# Side-chain replacements in a minibinder against a Flavobacteriaceae response regulator

A proline sits in a loop at the heart of this site, offering a binder both a nonpolar ring and a backbone oxygen. It belongs to the target, a response regulator from Flavobacteriaceae, which here meets a 94-residue minibinder. All structures and binding effects below are computed, and only experiments could confirm them.

Target sequence: MKTLEKTCIVDDDPILVYGMKLMMKQVEFCEEILVFNNGQEAIDGLLDMLNRGEALPSVIFLDLNMPVMDGWDFLESFVKIPNNNTERVTIYVVSSSINPADEQRAREYEVVGNYFVKPITELDLTGILQSA

Starting binder: MSLREKVEEVTDRFELAQGRAVEWGNTLLSYAKGDEELVEVLFFMFSILPHEVAREFIRAMRELGVKDVSVEIEVEREGNHVSAEVEVEVELDQ

Backbone model:
């Protein structure tokens, strides 16, 4: 399995972020993990990377329920970024919501590769690496 | 889809999510093998995860219009292993 260069976690839950980082290190998921605690910080950080000429993370794990700017607001802002900057980015929604309507809505975004109910497991991570 | 079918789908998703939360906790505890202080910290942090999953289940039921839903959870530790016992009661017409 190939290690990714950059992954981004957009989630405000410190327990889940900590656990995700431990699992990602254990399976050698990526070399660099960026963490943003709300959608606004995430979109600003990604736009700043583009303005600096840096490549965006190839994988983004996105929580839907966050303060300030939720994951739906992030998705709406993200899809406005020109495709030539985002064509190699896949967003995996990682949500506490078990409501099927949320999964259906998330899957309407072409950039969304999958929907996982929290927490994302080690098997989920290895599956993403194998598809990369 | 009928309300009963939607409730059954959400309940099935809840049961899957509970299993995933316990598996997640046990996976992280296994990484801490040999570090008893870290094991204690991880157990404490992850003993609340099944309760968080239950809150989301109750929220999803209320979004469907189900008002009489309860979940009882008991999280137990046996050495470096966590388990959870879960009881669910849902009443559709009350």
């Amino acid at each position: 399995m190939k290690t990714l260069e950059k992954t981004c976690i957009v989630d405000d839950d410190p327990i889940l972020v900590y656990g995700m980082k431990l699992m990602m290190k254990q399976v050698e998921f990526c070399e660099e993990i960026l963490v943003f605690n709300n959608g606004q910080e995430a979109i600003d950080g990604l736009l700043d990377m583009l303005n600096r000429g840096e490549a965006l993370p190839s994988v983004i794990f996105l929580d839907l329920n966050m303060p300030v700017m939720d994951g739906w607001d992030f998705l709406e802002s993200f899809v406005k970024i020109p495709n030539n900057n985002t064509e190699r980015v896949t967003i995996y929604v990682v949500s506490s919501s078990i409501n099927p309507a949320d999964e259906q809505r998330a899957r309407e975004y072409e950039v969304v590769g999958n929907y996982f109910v929290k927490p994302i497991t080690e098997l989920d991570l290895t599956g993403i690496l194998q598809s990369a | 889809m009928s309300l009963r079918e939607k409730v059954e789908e959400v309940t099935d998703r809840f049961e899957l999510a509970q299993g995933r939360a316990v598996e997640w906790g046990n996976t992280l505890l296994s990484y801490a093998k040999g570090d008893e202080e870290l094991v204690e910290v991880l157990f404490f942090m992850f003993s609340i995860l099944p309760h968080e999953v239950a809150r989301e289940f109750i929220r999803a039921m209320r979004e469907l219009g189900v008002k009489d839903v309860s979940v009882e959870i008991e999280v137990e530790r046996e050495g470096n292993h966590v388990s959870a016992e879960v009881e669910v009661e849902v009443e559709l017409d009350q």

That proline is the target's Pro119. The binder's first helix runs from target Ile98 and Pro100, past Pro119, to target Leu22 and Met23, while its second helix meets target Ile15, Tyr18 and Ser96. Every replacement is in the binder, and each mutant is built from and compared with the working design, the best one so far.

## Arg20→Lys

If Arg20→Lys is engineered into this binder, the target is predicted to find it an essentially unchanged partner. Like arginine, lysine reaches from the first helix to hydrogen-bond with the backbone of target Val117 and Pro119 and form a salt bridge with Asp124. Either long, positive side chain seems to serve. The working design keeps arginine.

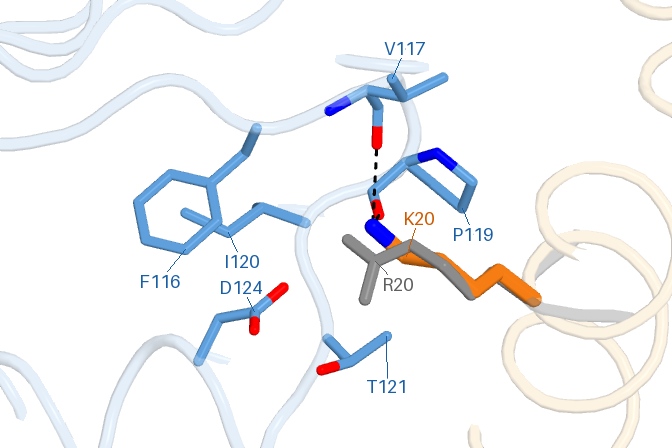
Arg20→Lys, with the old side chain in gray, the new one in orange and target residues, including Val117, Pro119 and Asp124, in blue. Only one of the repeated predictions is pictured each time, with dashes for its possible hydrogen bonds; some don't hold up in repeat predictions, and the text doesn't count them.

## Phe14→Ala and Ala21→Leu

In silico, the affinity of the Phe14→Ala, Ala21→Leu mutant is on par with the working design's. On the first helix, position 14 only grazes target Ile98 with either side chain, while Leu21 rests against target Pro119, which alanine hardly reaches. Binder Arg13 also gains a hydrogen bond to the backbone of target Ile98. These additions bring no net benefit, and neither replacement is kept.

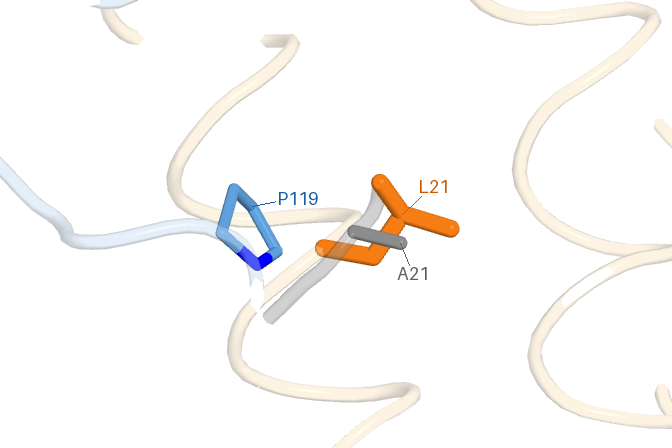
Ala21→Leu beside target Pro119.

## Leu38→Phe

Leu38→Phe is predicted to leave binding about where it is. Leucine, on the second helix, skims target Tyr18, and the larger ring merely skims Leu22 as well. The position is probably too peripheral for the added bulk to count, and leucine stays.

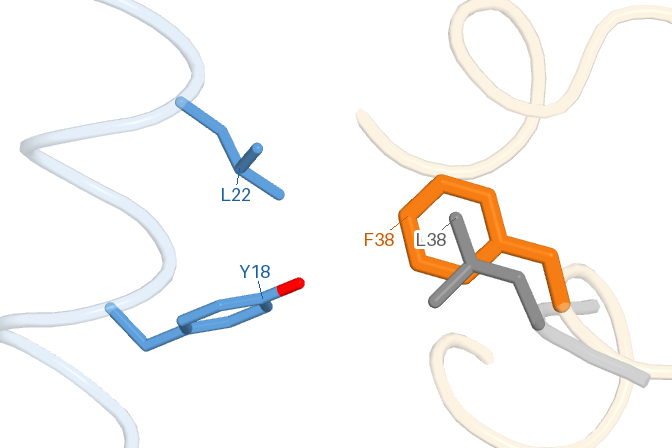
Leu38→Phe near target Tyr18 and Leu22.

## Glu56→Thr

With Glu56→Thr, the target is expected to find the binder much the same partner. Glutamate, on the second helix, lies against target Ser96; threonine also hydrogen-bonds to that residue's backbone and contacts Ser97. Among other shifts, binder Trp24 loses its hydrogen bond to the backbone of target Ile120, so gains and losses may cancel. Glutamate is retained.

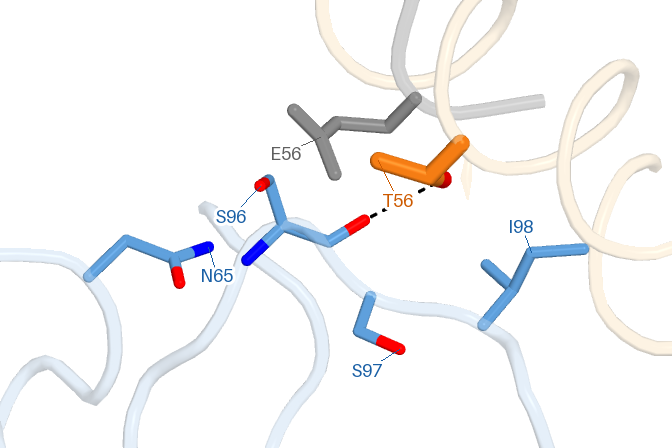
Glu56→Thr with target Ser96, Ser97 and Ile98.

## Arg20→Lys and Glu23→Ala

The computed affinity of the Arg20→Lys, Glu23→Ala mutant roughly matches the working design's. Lysine again reproduces arginine's polar contacts. Position 23, a helical turn away, has no lasting contact with the target before or after, so there is apparently little to lose. Neither replacement goes forward.

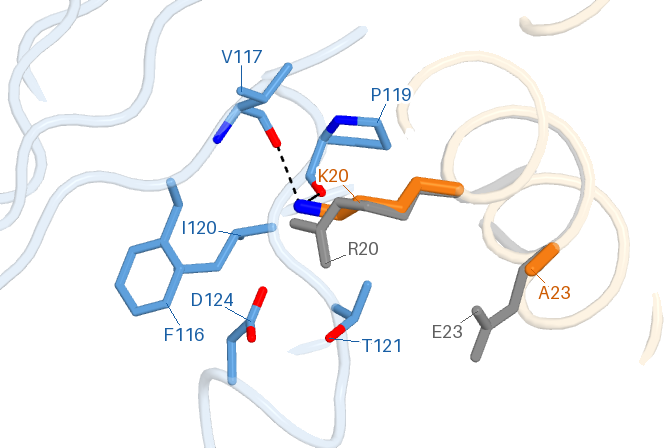
Arg20→Lys and Glu23→Ala with target Val117, Pro119, Thr121 and Asp124.

## Leu49→Val

Leu49→Val is predicted to make a better binder. Leucine, on the second helix, only brushes target Leu16, whereas valine settles against Pro119. Binder Glu23 now meets target Thr121, although binder Trp24 gives up its contact with target Gly19 and its hydrogen bond to Ile120. The shorter, branched side chain may fit the proline ring more snugly. Val49 joins the working design.

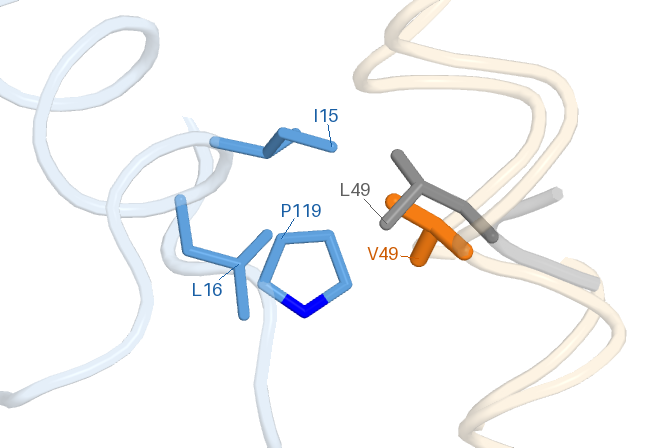
Leu49→Val among target Ile15, Leu16 and Pro119.

## Leu42→Tyr and Glu63→Lys

If Leu42→Tyr and Glu63→Lys are introduced together, the target is predicted to find the binder a tighter partner. Both lie on the second helix. In the working design, Leu42 sits at the fringe of target Tyr18 and Leu22; tyrosine presses against Leu22, while binder Leu28 loses contact with target Gly19 and Leu22. Lys63 forfeits glutamate's hydrogen bond to target Asn99.

The ring may cover the leucine better, or the added positive charge may suit an acidic target, but this mutant cannot separate the two. Both replacements are carried forward.

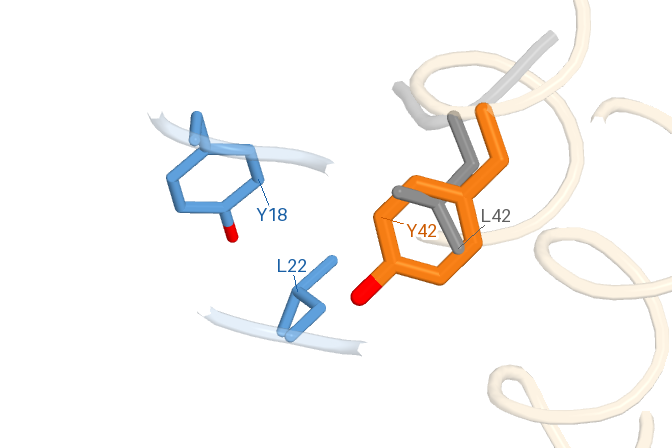
Leu42→Tyr beside target Tyr18 and Leu22.

## Val53→Arg

In silico, the Val53→Arg mutant's affinity is level with the working design's. Valine, on the second helix, makes no persistent contact, while arginine reaches target Ser96 and Lys118 and hydrogen-bonds to the latter's backbone. The cost of ordering a flexible, charged side chain may offset these contacts. Valine stays.

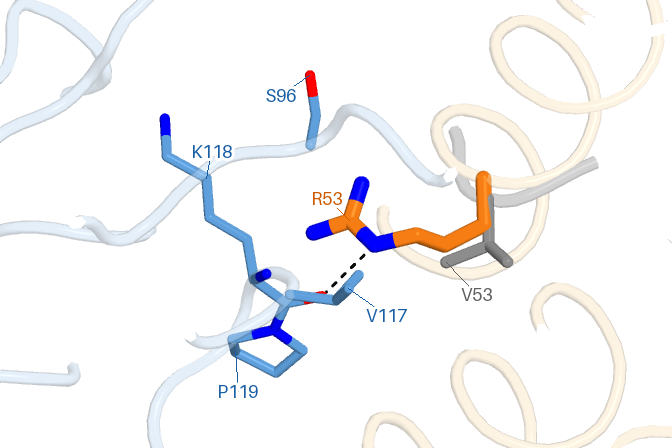
Val53→Arg with target Ser96, Val117, Lys118 and Pro119.

## Glu23→Ala and Glu40→Lys

Glu23→Ala with Glu40→Lys is predicted to leave binding essentially unchanged. Alanine gives up glutamate's contact with target Thr121, which suggests that contact is worth little. Position 40, on the second helix, does not engage the target with either charge. Neither replacement is adopted.

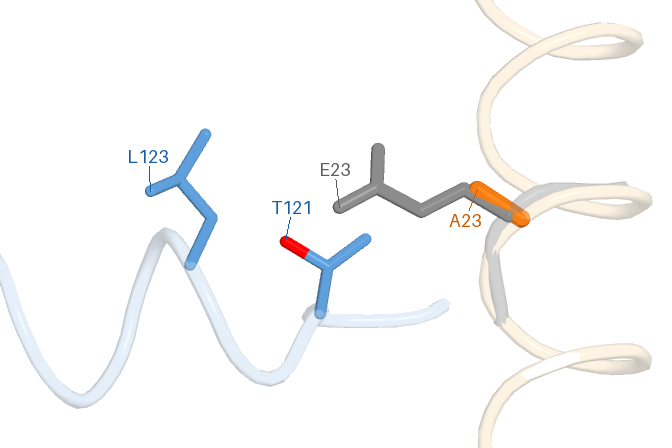
Glu23→Ala near target Thr121 and Leu123.

## Arg13→Lys and Glu23→Pro

Given Arg13→Lys and Glu23→Pro, the target is expected to find the binder a far looser partner. Lysine preserves arginine's contacts with target Ile98 and Pro100 and its salt bridge to Glu103. Proline loses target Thr121, but so does alanine, without evident harm.

The likelier cause is the backbone: proline lacks the amide hydrogen a helix needs and could distort the first helix. Neither replacement is tested alone, and both are dropped.

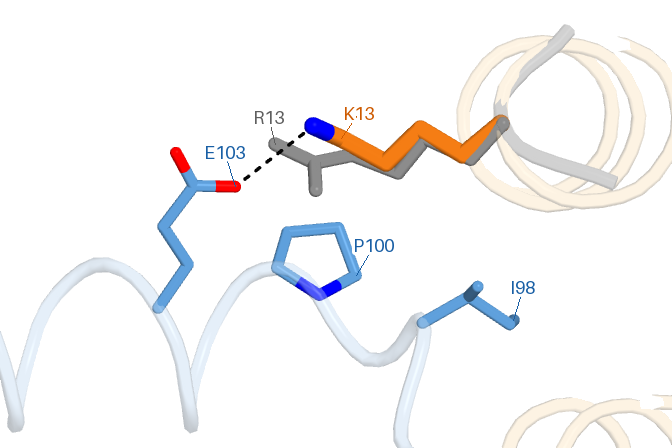
Arg13→Lys with target Ile98, Pro100 and Glu103.

## Val10→Leu

The modelled affinity of the Val10→Leu mutant is on par with the working design's. Early in the first helix, valine now only grazes target Ile98 and Pro100. The longer leucine makes firmer contact with Ile98, apparently too small a gain to matter, and is not kept.

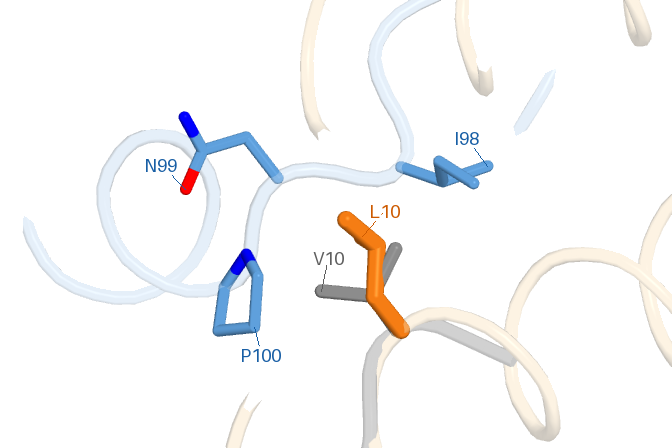
Val10→Leu beside target Ile98, Asn99 and Pro100.

## Tyr31→Ile

Tyr31→Ile is predicted to give a comparable binder. Late in the first helix, tyrosine lies across target Leu22, Met23 and Gln26 and hydrogen-bonds to Glu122. Isoleucine holds only Leu22 and Gln26, suggesting that nonpolar bulk suffices without the hydrogen bond. Tyrosine remains.

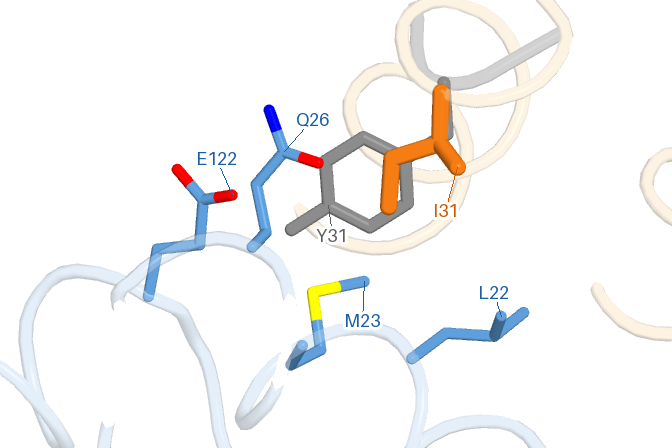
Tyr31→Ile with target Leu22, Met23, Gln26 and Glu122.

## Ala21→Phe

If Ala21→Phe is built in, the target is predicted to find the binder a looser partner. The ring engages target Pro119 no better than alanine does. Meanwhile binder Trp24 loses target Leu16, and binder Val49 loses target Pro119. New contacts, including a salt bridge from binder Glu52 to target Lys118, do not compensate. The rigid ring may disturb the central packing in a way the more pliable leucine did not. Alanine stays.

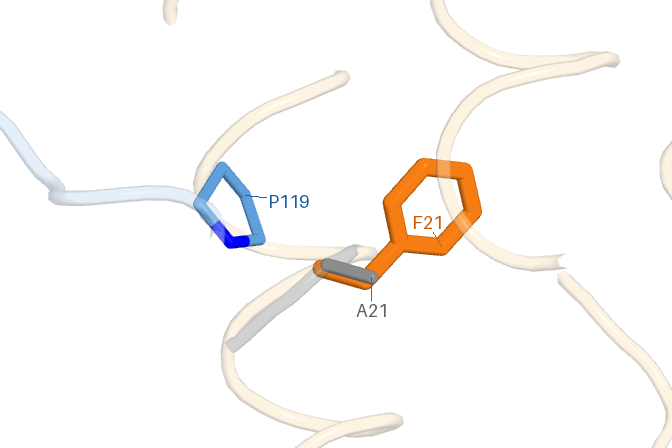
Ala21→Phe beside target Pro119.

## Ala21→Lys and His81→Arg

In silico, the affinity of the Ala21→Lys, His81→Arg mutant falls far below the working design's. It cannot be placed reliably on the target, so no new contacts can be read. Ala21 borders target Pro119, whereas His81, on the binder's second strand, has no stable target contact. A charge at the nonpolar center is a plausible cause, though an effect of Arg81 on the fold cannot be excluded. Both are discarded.

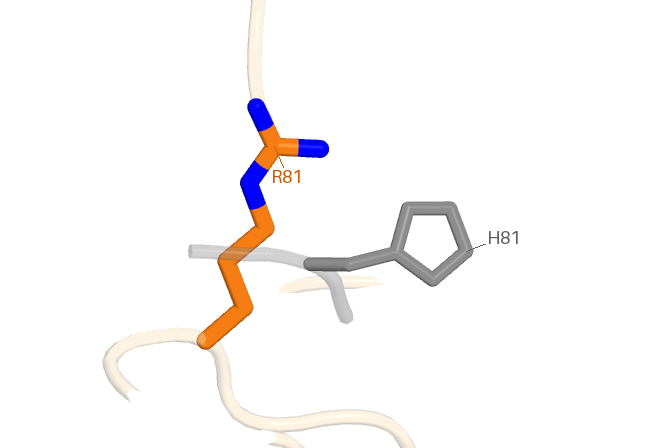
His81→Arg, with the mutant laid onto the working design's pose and no target residue close enough to draw.

## Arg20→Met

Arg20→Met is predicted to make a poorer binder. Methionine leans on target Thr121 but loses the backbone hydrogen bonds to Val117 and Pro119 and the salt bridge to Asp124. Since lysine preserves these and is tolerated, the position seems to need a positive hydrogen-bond donor as well as length. Arginine stays.

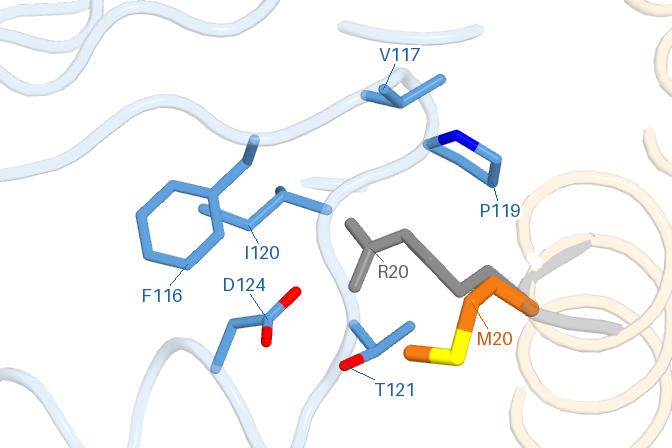
Arg20→Met with target Val117, Pro119, Thr121 and Asp124.

## Glu9→Asp and Glu56→Ile

With Glu9→Asp and Glu56→Ile, the target is expected to hold the binder more loosely. On the first helix, the shorter aspartate nearly loses glutamate's contact with target Pro100. Isoleucine still meets target Ser96 but, unlike glutamate or threonine, offers that polar residue no polar group. Either change could be responsible, and neither is kept.

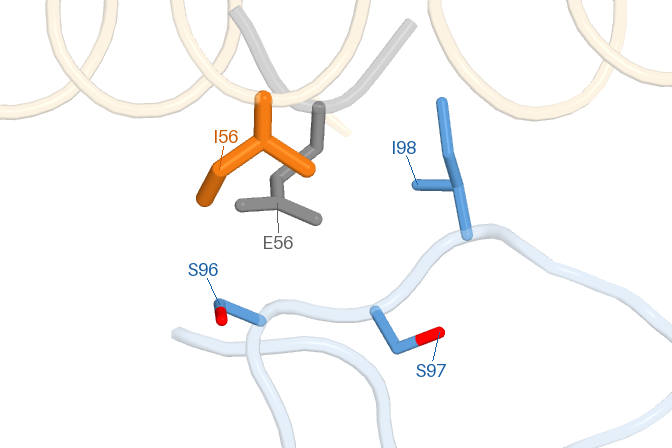
Glu56→Ile with target Ser96, Ser97 and Ile98.

## Met45→Ile

The computed affinity of the Met45→Ile mutant declines relative to the working design's. Both side chains reach from the second helix to target Ile15 and Tyr18, so these contacts do not explain the drop. Binder Trp24 does shift, trading target Leu16 for Gly19 and a backbone hydrogen bond to Ile120. Perhaps flexible methionine, which is retained, fits this surface better than a branched residue.

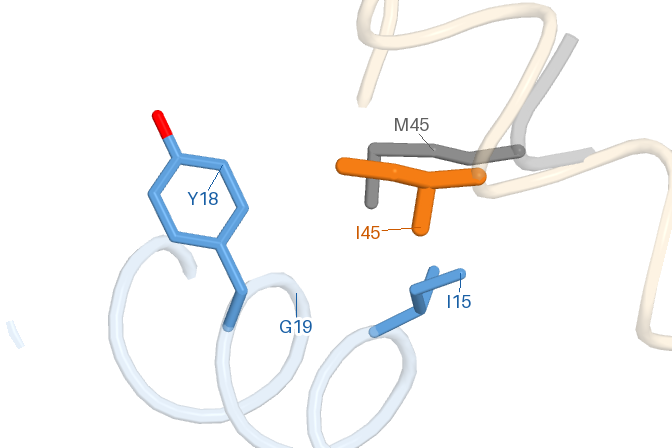
Met45→Ile beside target Ile15, Tyr18 and Gly19.

## Arg20→Asn and Tyr31→Gly

Arg20→Asn with Tyr31→Gly is predicted to leave a much poorer binder. Asparagine touches target Thr121 but makes none of arginine's bonds to Val117, Pro119 and Asp124. Glycine keeps only a faint contact with target Gln26 and may also loosen the helix. Both losses probably contribute, outweighing a new hydrogen bond from binder Tyr42 to target Tyr18. The pair is set aside.

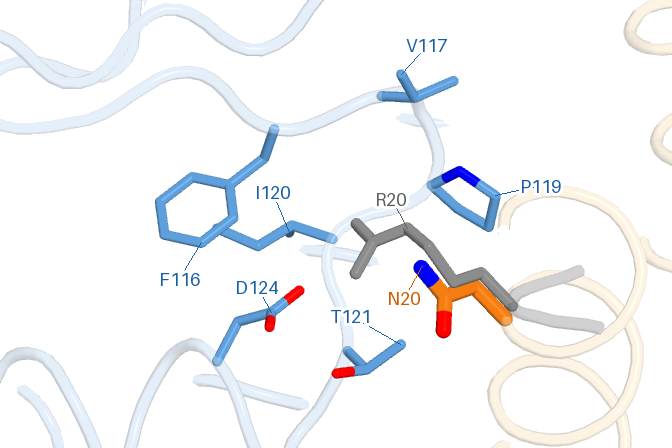
Arg20→Asn with target Val117, Pro119, Thr121 and Asp124.

## The resulting design

The best design carries Leu49→Val, Leu42→Tyr and Glu63→Lys. It is predicted to bind far better than the starting design, and its interface is modelled with confidence.

Final binder: MSLREKVEEVTDRFELAQGRAVEWGNTLLSYAKGDEELVEVYFFMFSIVPHEVAREFIRAMRKLGVKDVSVEIEVEREGNHVSAEVEVEVELDQ

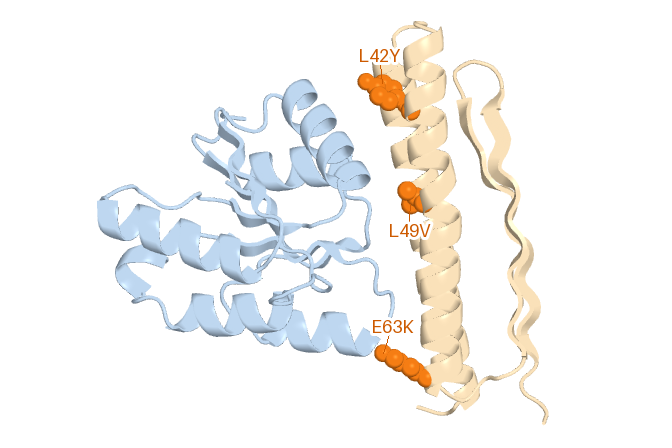
The whole final complex, with the target in pale blue, the binder in pale orange and the replaced side chains Tyr42, Val49 and Lys63 as orange spheres.

## What this target wants from a binder

The predictions favor a closely fitted nonpolar center. Compact Val49 meets target Pro119, Trp24 spans target Leu16, Met23 and Pro119, and flexible Met45 covers target Ile15 and Tyr18. Trp24 is never replaced, so its importance is inferred from contacts alone. Beside target Leu22, either tyrosine or isoleucine serves at binder position 31, and Tyr42 is favored in combination with Lys63.

The clearest polar preference is a long, positive side chain at binder position 20, arginine or lysine, bonding to the target's backbone and Asp124. Binder Arg13 supplies another salt bridge, to target Glu103.

The predictions disfavor an uncharged residue at binder position 20, phenylalanine at 21 and isoleucine at 45. Paired replacements also cast suspicion on proline at 23, lysine at 21, glycine at 31, and aspartate at 9 with isoleucine at 56. Extra contacts at positions 10, 53 and 56 bring no predicted gain, so a new contact alone is weak evidence of a better design.